Target, a response regulator receiver protein from Phyllobacteriaceae: MQCSRWPERPISEKADQKLPTNAKILVVAPDPAFRRSLAFVLEAEGCGVEIVERLPDLNTLSDRYDCLVIDHRSIPAGMRSGILLAGVRTPVVVLASHTQDFVARGFERVVLKPLLGHKLVEAVRDALRREPRPAMPT

Starting design, an 86-residue minibinder: NNLSKTKFELEFTYKGKSYTVDVEIKKINKKDYSVTMSLYELISYGKGKPIRKFIKEYEYFSRRTLKSYEKTILKYSEDLIKEFGN

The predicted pose of the binder on its target:
């Protein structure tokens, strides 16, 4: 596929710091337009992004991803974080229309929709900055 | 006052057909931009100007200007054509 015209670049404003390079994000959202929008923001920040429509079995993900971004509509009604995320070490950001419900259900990082790009990036940045696992001498 | 805007068309040829992706980038606030991408097919009916037939449009949000987004915009333009092209 070949693009034949590219415009003169607009004047760049201050560049914010990118997310850590090589971060791999799984995005789970049922709506295709919303799913694409989430991926666009994160890919433009330099992340590797995989998108899926439905929540996979999170226990099969191992350490494939550095952060999970999950639209609340992909989470079964009433599901608590302690059940959904049992054995899951990967930090999770939940995108929700009603943050108090998901906080009460034990989810640690809940971001209110509708999103703008910076709110998503800040939430993912905070999730990626979680303390590294300590090296345990044996 | 006046919004900061950038509008441009990207032209593509794919599987013998011609497309444009119209891109509009608007500054929403100090930190955020919107990027609207609209896919058209250019259809030639022999002589005369091609007709632009609308296929699909998406709106995206970003923290960054076009320069930092160039690769992503090109990738997403190609993806639009592959998925929704005729």
């Amino acid at each position: 596929m070949q693009c034949s015209r590219w415009p003169e670049r607009p004047i760049s404003e201050k560049a914010d710091q990118k997310l850590p390079t090589n971060a791999k994000i799984l995005v789970v959202a049922p709506d295709p337009a919303f799913r694409r929008s989430l991926a666009f923001v994160l890919e433009a920040e330099g992340c590797g992004v995989e998108i899926v429509e439905r929540l996979p079995d999170l226990n099969t993900l191992s350490d494939r991803y550095d952060c999970l971004v999950i639209d609340h509509r992909s989470i079964p009604a009433g599901m608590r974080s302690g059940i959904l995320l049992a054995g899951v070490r990967t930090p999770v950001v939940v995108l929700a229309s009603h943050t108090q419900d998901f906080v009460a259900r034990g989810f640690e990082r809940v971001v209110l929709k509708p999103l703008l790009g910076h709110k998503l990036v800040e939430a993912v940045r905070d999730a990626l900055r979680r303390e590294p696992r300590p090296a345990m001498p044996t | 006052n006046n919004l900061s805007k950038t509008k441009f068309e990207l032209e593509f040829t794919y599987k013998g057909k011609s497309y444009t992706v119209d891109v509009e980038i608007k500054k929403i606030n100090k930190k955020d931009y919107s990027v609207t991408m609209s896919l058209y097919e250019l259809i030639s009916y022999g002589k005369g100007k091609p007709i632009r037939k609308f296929i699909k449009e998406y709106e995206y949000f970003s923290r960054r200007t076009l320069k930092s987004y160039e690769k992503t915009i090109l990738k997403y333009s190609e993806d639009l054509i592959k998925e929704f092209g005729n």

All structures and binding outcomes here are computed predictions, not measurements.

## Candidate 1: Y60D, T72M

Prediction places Y60D with T72M far below the incumbent, the starting design. Binder Tyr60, on strand 4, lies against target Arg36, Ser37 and Phe40, while Thr72 on the binder's helix meets target Phe40 and Ala44. The variant has no reliable docked structure. A carboxylate may be a poor cover for the target's aromatic ring, or methionine may crowd it; the pair does not separate these explanations.

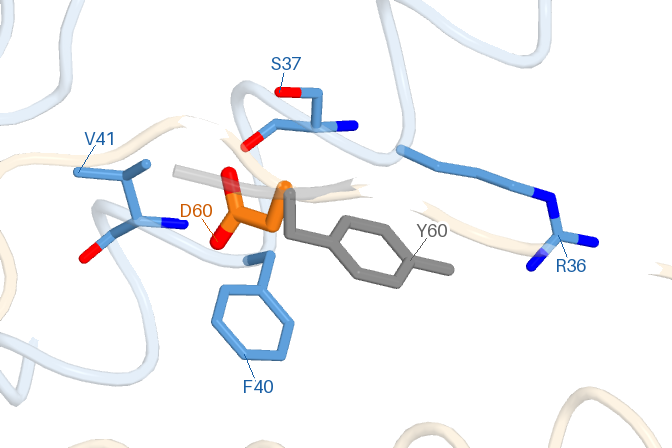
Y60D overlaid on the incumbent's pose, with the old side chain gray, the new one orange, and target Arg36, Ser37, Phe40 and Val41 blue. Only one of the repeated predictions is pictured each time, with dashes for its possible hydrogen bonds; the discussion ignores those that don't recur across predictions.

## Candidate 2: Y14M, D32S

With Y14M and D32S in place, the binder is predicted to bind far less readily. In the incumbent, Tyr14 rests on target Met1, and Asp32 touches target Leu116 and hydrogen bonds to both backbone and side chain of target His118. The shorter, neutral serine may be unable to keep those bonds, though the variant's placement is too uncertain to check.

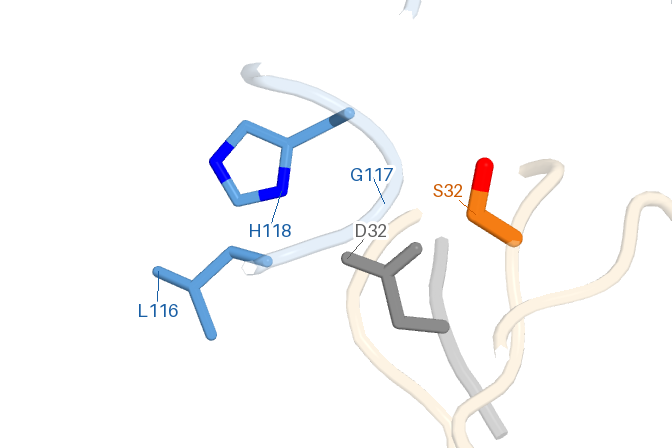
D32S beside target Leu116, Gly117 and His118.

## Candidate 3: D32N, Y76F

The D32N, Y76F mutant looks like a large step backward in the prediction, with no trustworthy complex. Binder Tyr76 normally hydrogen bonds to target Glu43 and the backbone of target Phe40. Phenylalanine keeps the ring but drops the hydroxyl, while asparagine removes the binder's charge beside target His118. Both mutations roughly preserve shape, which suggests that polar chemistry matters at one or both sites.

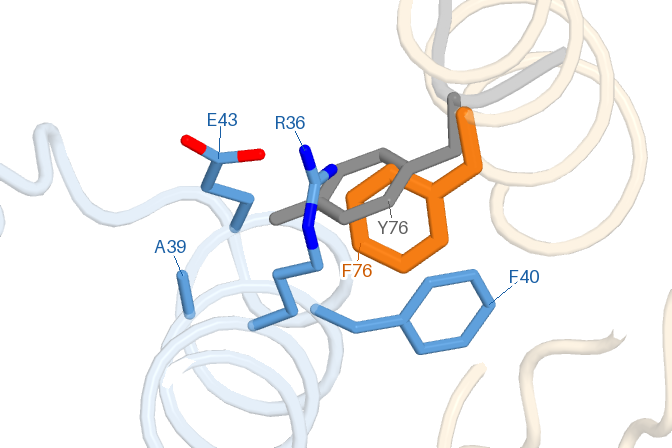
Y76F overlaid on the incumbent's pose, with target Arg36, Ala39, Phe40 and Glu43.

## Candidate 4: E78R, F84I

Judged against the incumbent, the E78R, F84I variant's predicted hold on the target is far looser. Binder Glu78 contacts only target Met1, and binder Phe84 just grazes target Arg36. Such modest contacts do not explain why the variant fails to dock convincingly.

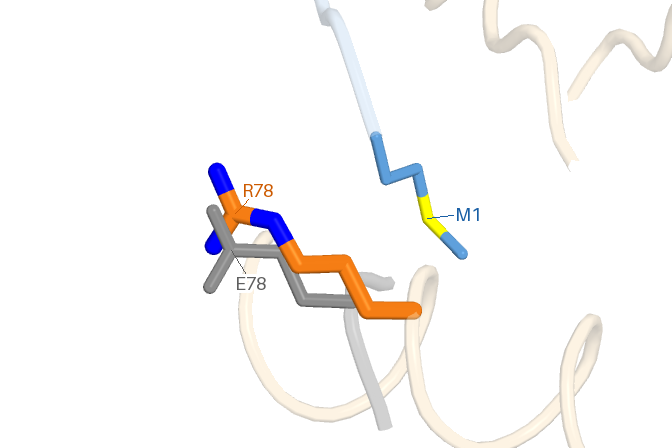
E78R beside target Met1.

## Candidate 5: Y69Q

Modelling Y69Q against the target puts it far below the incumbent. Tyr69, on the binder's helix, covers target Phe40 and Ala44, and with glutamine there no dependable binding mode emerges. This single mutation shows that the position matters, probably because a polar amide is a poor partner for a phenyl ring and a methyl group.

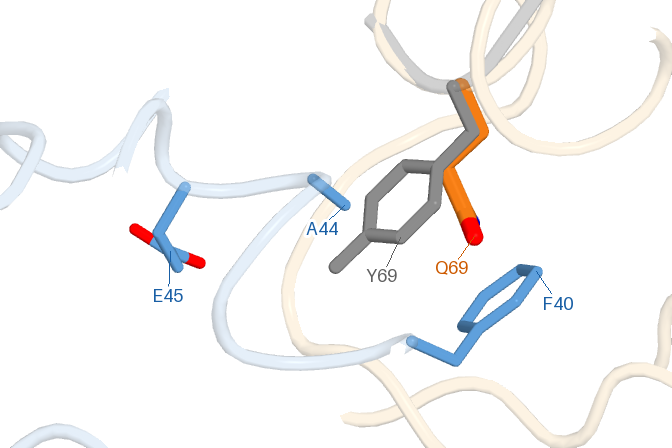
Y69Q overlaid on the incumbent's pose, with target Phe40, Ala44 and Glu45.

## Candidate 6: R64K, Y69K

Carrying R64K and Y69K, the binder is expected to bind much less readily, and its position is unresolved. Arg64, in a binder loop, forms a salt bridge with target Glu45 and a hydrogen bond to the backbone of target Asp16. Lysine keeps the charge but offers fewer hydrogen bonds. At binder position 69, it brings a charge to the nonpolar patch where glutamine fares badly. Either mutation could be responsible.

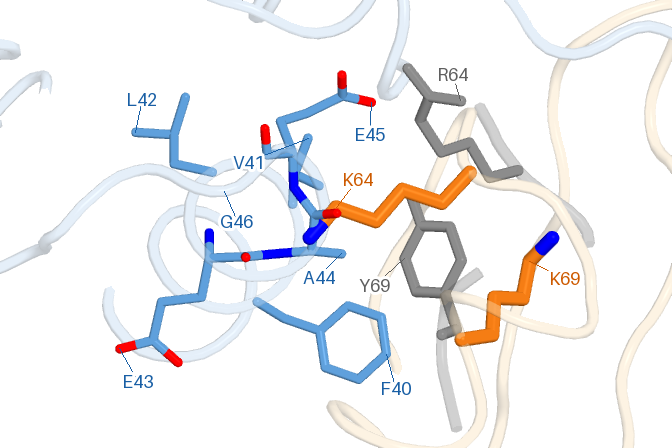
R64K and Y69K overlaid on the incumbent's pose, with the target stretch from Phe40 to Gly46.

## Candidate 7: F12Y, D32N

Honestly, the F12Y, D32N mutant looks like a major predicted setback. Binder Phe12, on strand 1, sits against target Met1 and Cys3, and tyrosine adds a hydroxyl to that ring. No credible complex is available to inspect. Another poor result involving binder Asp32 casts suspicion on losing its bonds to target His118, although a second mutation is present each time.

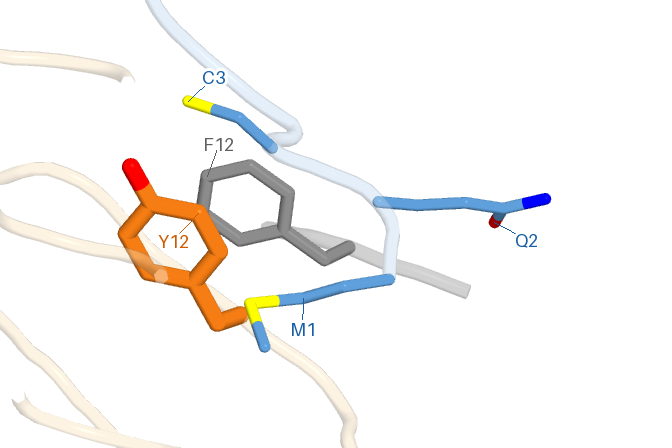
F12Y beside target Met1, Gln2 and Cys3.

## Candidate 8: F12V, L66V

Next to the incumbent, the F12V, L66V variant has a much weaker modelled grip and no settled orientation. Binder Leu66 reaches from its loop to target Trp6 and Pro10, while binder Phe12 covers target Met1 and Cys3. Valine is hydrophobic but shorter than either, so lost reach at one or both sites is plausible.

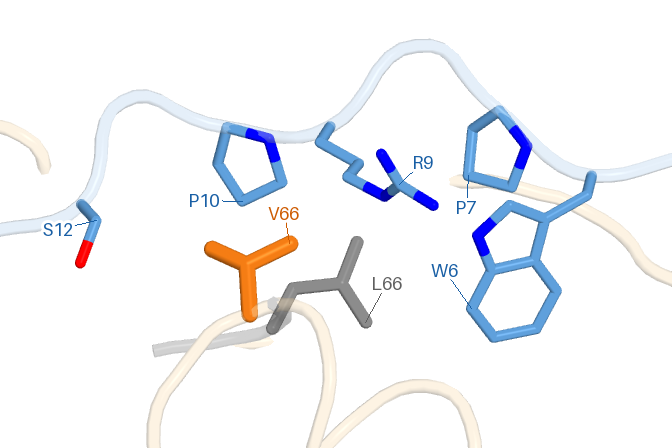
L66V overlaid on the incumbent's pose, with target Trp6, Pro7, Arg9, Pro10 and Ser12.

## Candidate 9: E59W, Y76R

The calculation ranks E59W with Y76R far beneath the incumbent and cannot place the binder reliably. Binder Glu59 only brushes target Ser37, whereas binder Tyr76 both packs and hydrogen bonds at target Phe40 and Glu43. Arginine could in principle pair with that glutamate, but probably replaces the ring poorly. The bulk of the new tryptophan may also interfere.

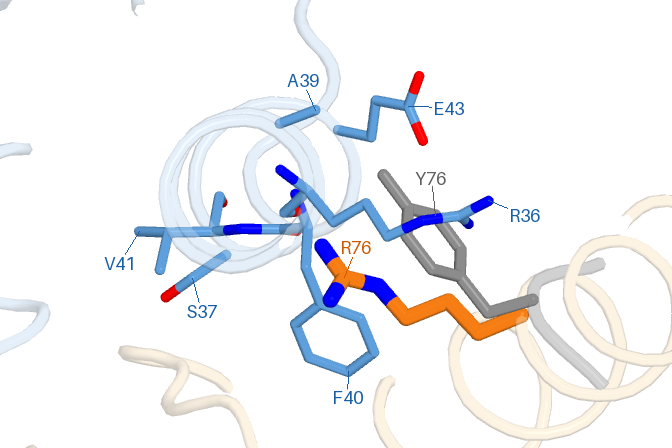
Y76R overlaid on the incumbent's pose, with target residues including Arg36, Phe40 and Glu43.

## Candidate 10: Y60F, R63S

Given Y60F and R63S, the binder is predicted to engage far less readily, with no well-defined complex. The incumbent's Arg63 forms salt bridges with target Asp16 and Glu45 and leans on target His118 and Val121. Serine is presumably too short to span these partners, but the hydroxyl lost from binder Tyr60 could matter too. The starting design remains the incumbent.

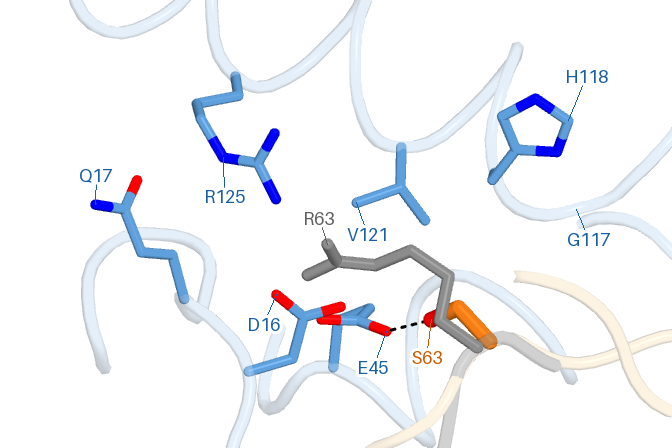
R63S among target residues including Asp16, Glu45, His118 and Val121.

## Candidate 11: T6E, Y69L

The T6E, Y69L mutant looks like an improvement in the prediction and becomes the incumbent. Binder Thr6 has no steady partner, while its replacement, Glu6, lightly touches target Pro7 and the oppositely charged Arg9. Binder Leu69 keeps the contact with target Phe40, though here not with Ala44.

Set beside glutamine and lysine, leucine suggests that position 69 needs a hydrophobic surface more than a ring. Neither mutation can take sole credit, and the contacts explain the gain poorly: several disappear, including the hydrogen bond from binder Glu70 to target Trp6.

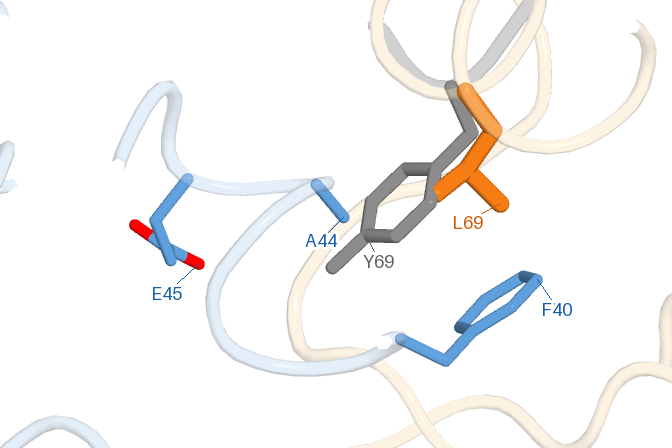
Y69L beside target Phe40, Ala44 and Glu45.

## Candidate 12: F12Y, T65I

Judged against the incumbent, the F12Y, T65I variant's computed hold is firmer, and both mutations carry forward. Binder Tyr12 meets target Met1 and Cys3 just as phenylalanine does. Binder position 65 switches from target Glu13 to Ile11, a natural partner for isoleucine. Binder Ser68 and Thr72 gain hydrogen bonds to the target backbone at Ala44 and Glu43, respectively, and binder Glu70 regains its bond to target Trp6. Binder Arg64 and Leu66 lose some packing.

The gain may come from the loop and helix reseating. F12Y is tolerated here, which points further toward D32N as the problem in candidate 7, although the backgrounds differ.

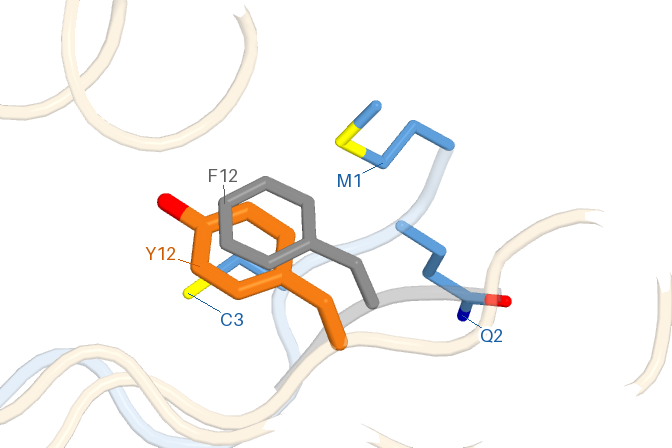
F12Y with target Met1, Gln2 and Cys3.

## Candidate 13: S38T

Prediction places S38T about level with the incumbent, so it is not kept. Neither serine nor threonine at this site on the binder's strand 3 has a lasting target contact. Elsewhere, binder Arg64 gains a hydrogen bond to the backbone of target Lys18 and binder Leu10 leaves target Cys3, with little net effect.

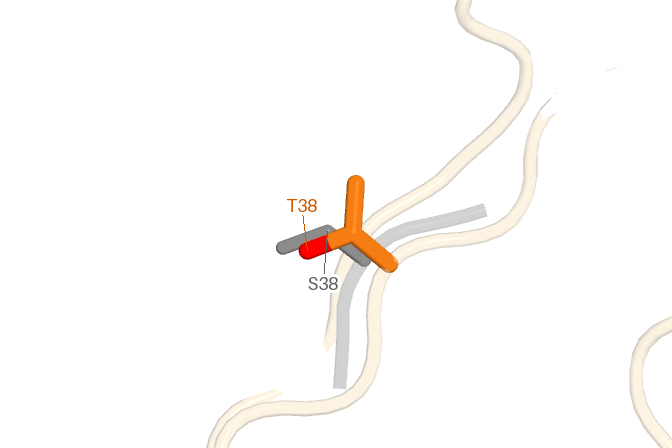
S38T, with no target residue near enough to draw.

## Candidate 14: R63N

With R63N, the binder is expected to bind less readily, and the incumbent stays. Binder Arg63 at this stage lies along target His118 and Val121, close to the like charge of target Arg125. Asparagine removes that possible repulsion but keeps only the His118 contact. Binder Thr13 and Asp32 also lose hydrogen bonds to the target backbone at Gln2 and Gly117. Arginine's reach seems worth its electrostatic cost, a reading that also fits the serine in candidate 10.

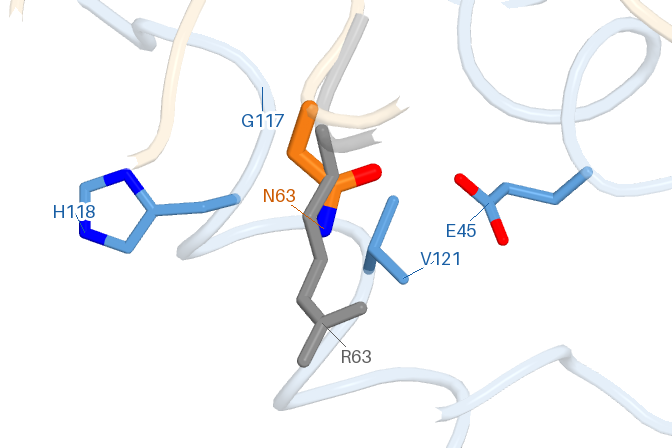
R63N beside target Glu45, Gly117, His118 and Val121.

## Candidate 15: L66S

The L66S mutant looks like a predicted step forward and takes over as incumbent. Binder Leu66 by now only skims target Ile11, Ser12, Lys14, Ala44 and Glu45, and serine stays in light contact with Ile11 and Ala44. Binder Thr72 gains packing against target Ala44, while binder Ser68 loses its hydrogen bond there. A small polar residue may suit a loop site where leucine buries little, but the contacts alone do not settle the reason.

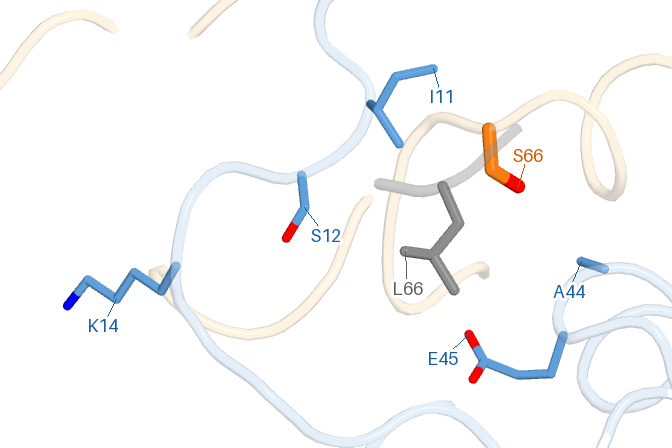
L66S beside target Ile11, Ser12, Lys14, Ala44 and Glu45.

## Candidate 16: I25L

Compared with the incumbent, the I25L variant's modelled hold is neither appreciably firmer nor looser, and the mutation is dropped. This position on the binder's strand 2 makes no steady target contact with either side chain. Binder Tyr76 loses its packing against target Arg36 at no evident cost.

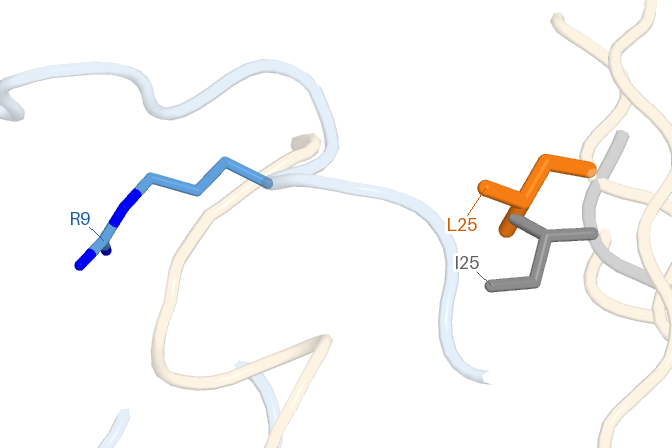
I25L with target Arg9.

## What the predictions favor

The best design is candidate 15, which carries T6E, F12Y, T65I, L66S and Y69L: NNLSKEKFELEYTYKGKSYTVDVEIKKINKKDYSVTMSLYELISYGKGKPIRKFIKEYEYFSRRISKSLEKTILKYSEDLIKEFGN

It is predicted to be far better than the start, and its interface is modelled with confidence.

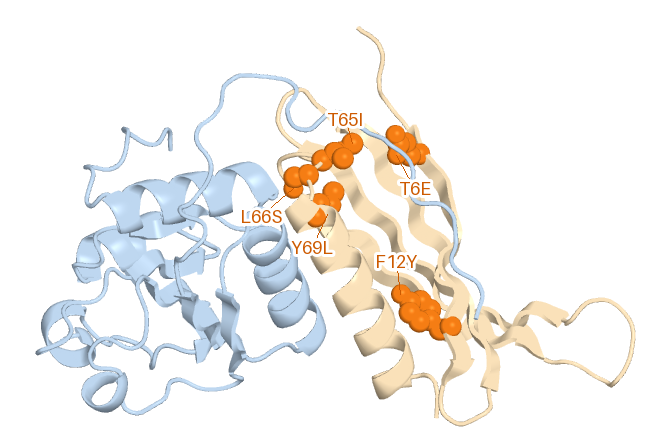
The final complex, with the target pale blue, the binder pale orange and the side chains that differ from the start as orange spheres.

The predictions favor a hydrophobic cover over target Phe40, supplied by binder Val35, Tyr60, Leu69, Thr72, Ile73 and Tyr76. Position 69 accepts leucine or tyrosine. A second cluster, binder Phe8, Leu10, Ile73 and Leu74, surrounds target Trp6, with binder Glu70 adding a hydrogen bond. The earlier contacts with target Met1 and Cys3 are absent from the final model.

Around these patches, the favored binder has Asp32 hydrogen bonding to target Gly117 and His118, a long Arg63 alongside, and Tyr76 hydrogen bonding to target Glu43. Complementary charges complete the rim: binder Glu6 and Glu83 pair with target Arg9 and Arg36, binder Lys31 and Lys75 with target Glu122 and Glu43, and binder Arg64 with target Asp16 and Glu45. In the final binder loop, serine is preferred to leucine at position 66.

The clearest things to avoid in the binder are glutamine at position 69 and shortening Arg63 to asparagine, each tested alone. Replacing its Asp32, Tyr60 or Tyr76 also appears unfavorable, even conservatively, though that evidence comes entirely from paired mutations.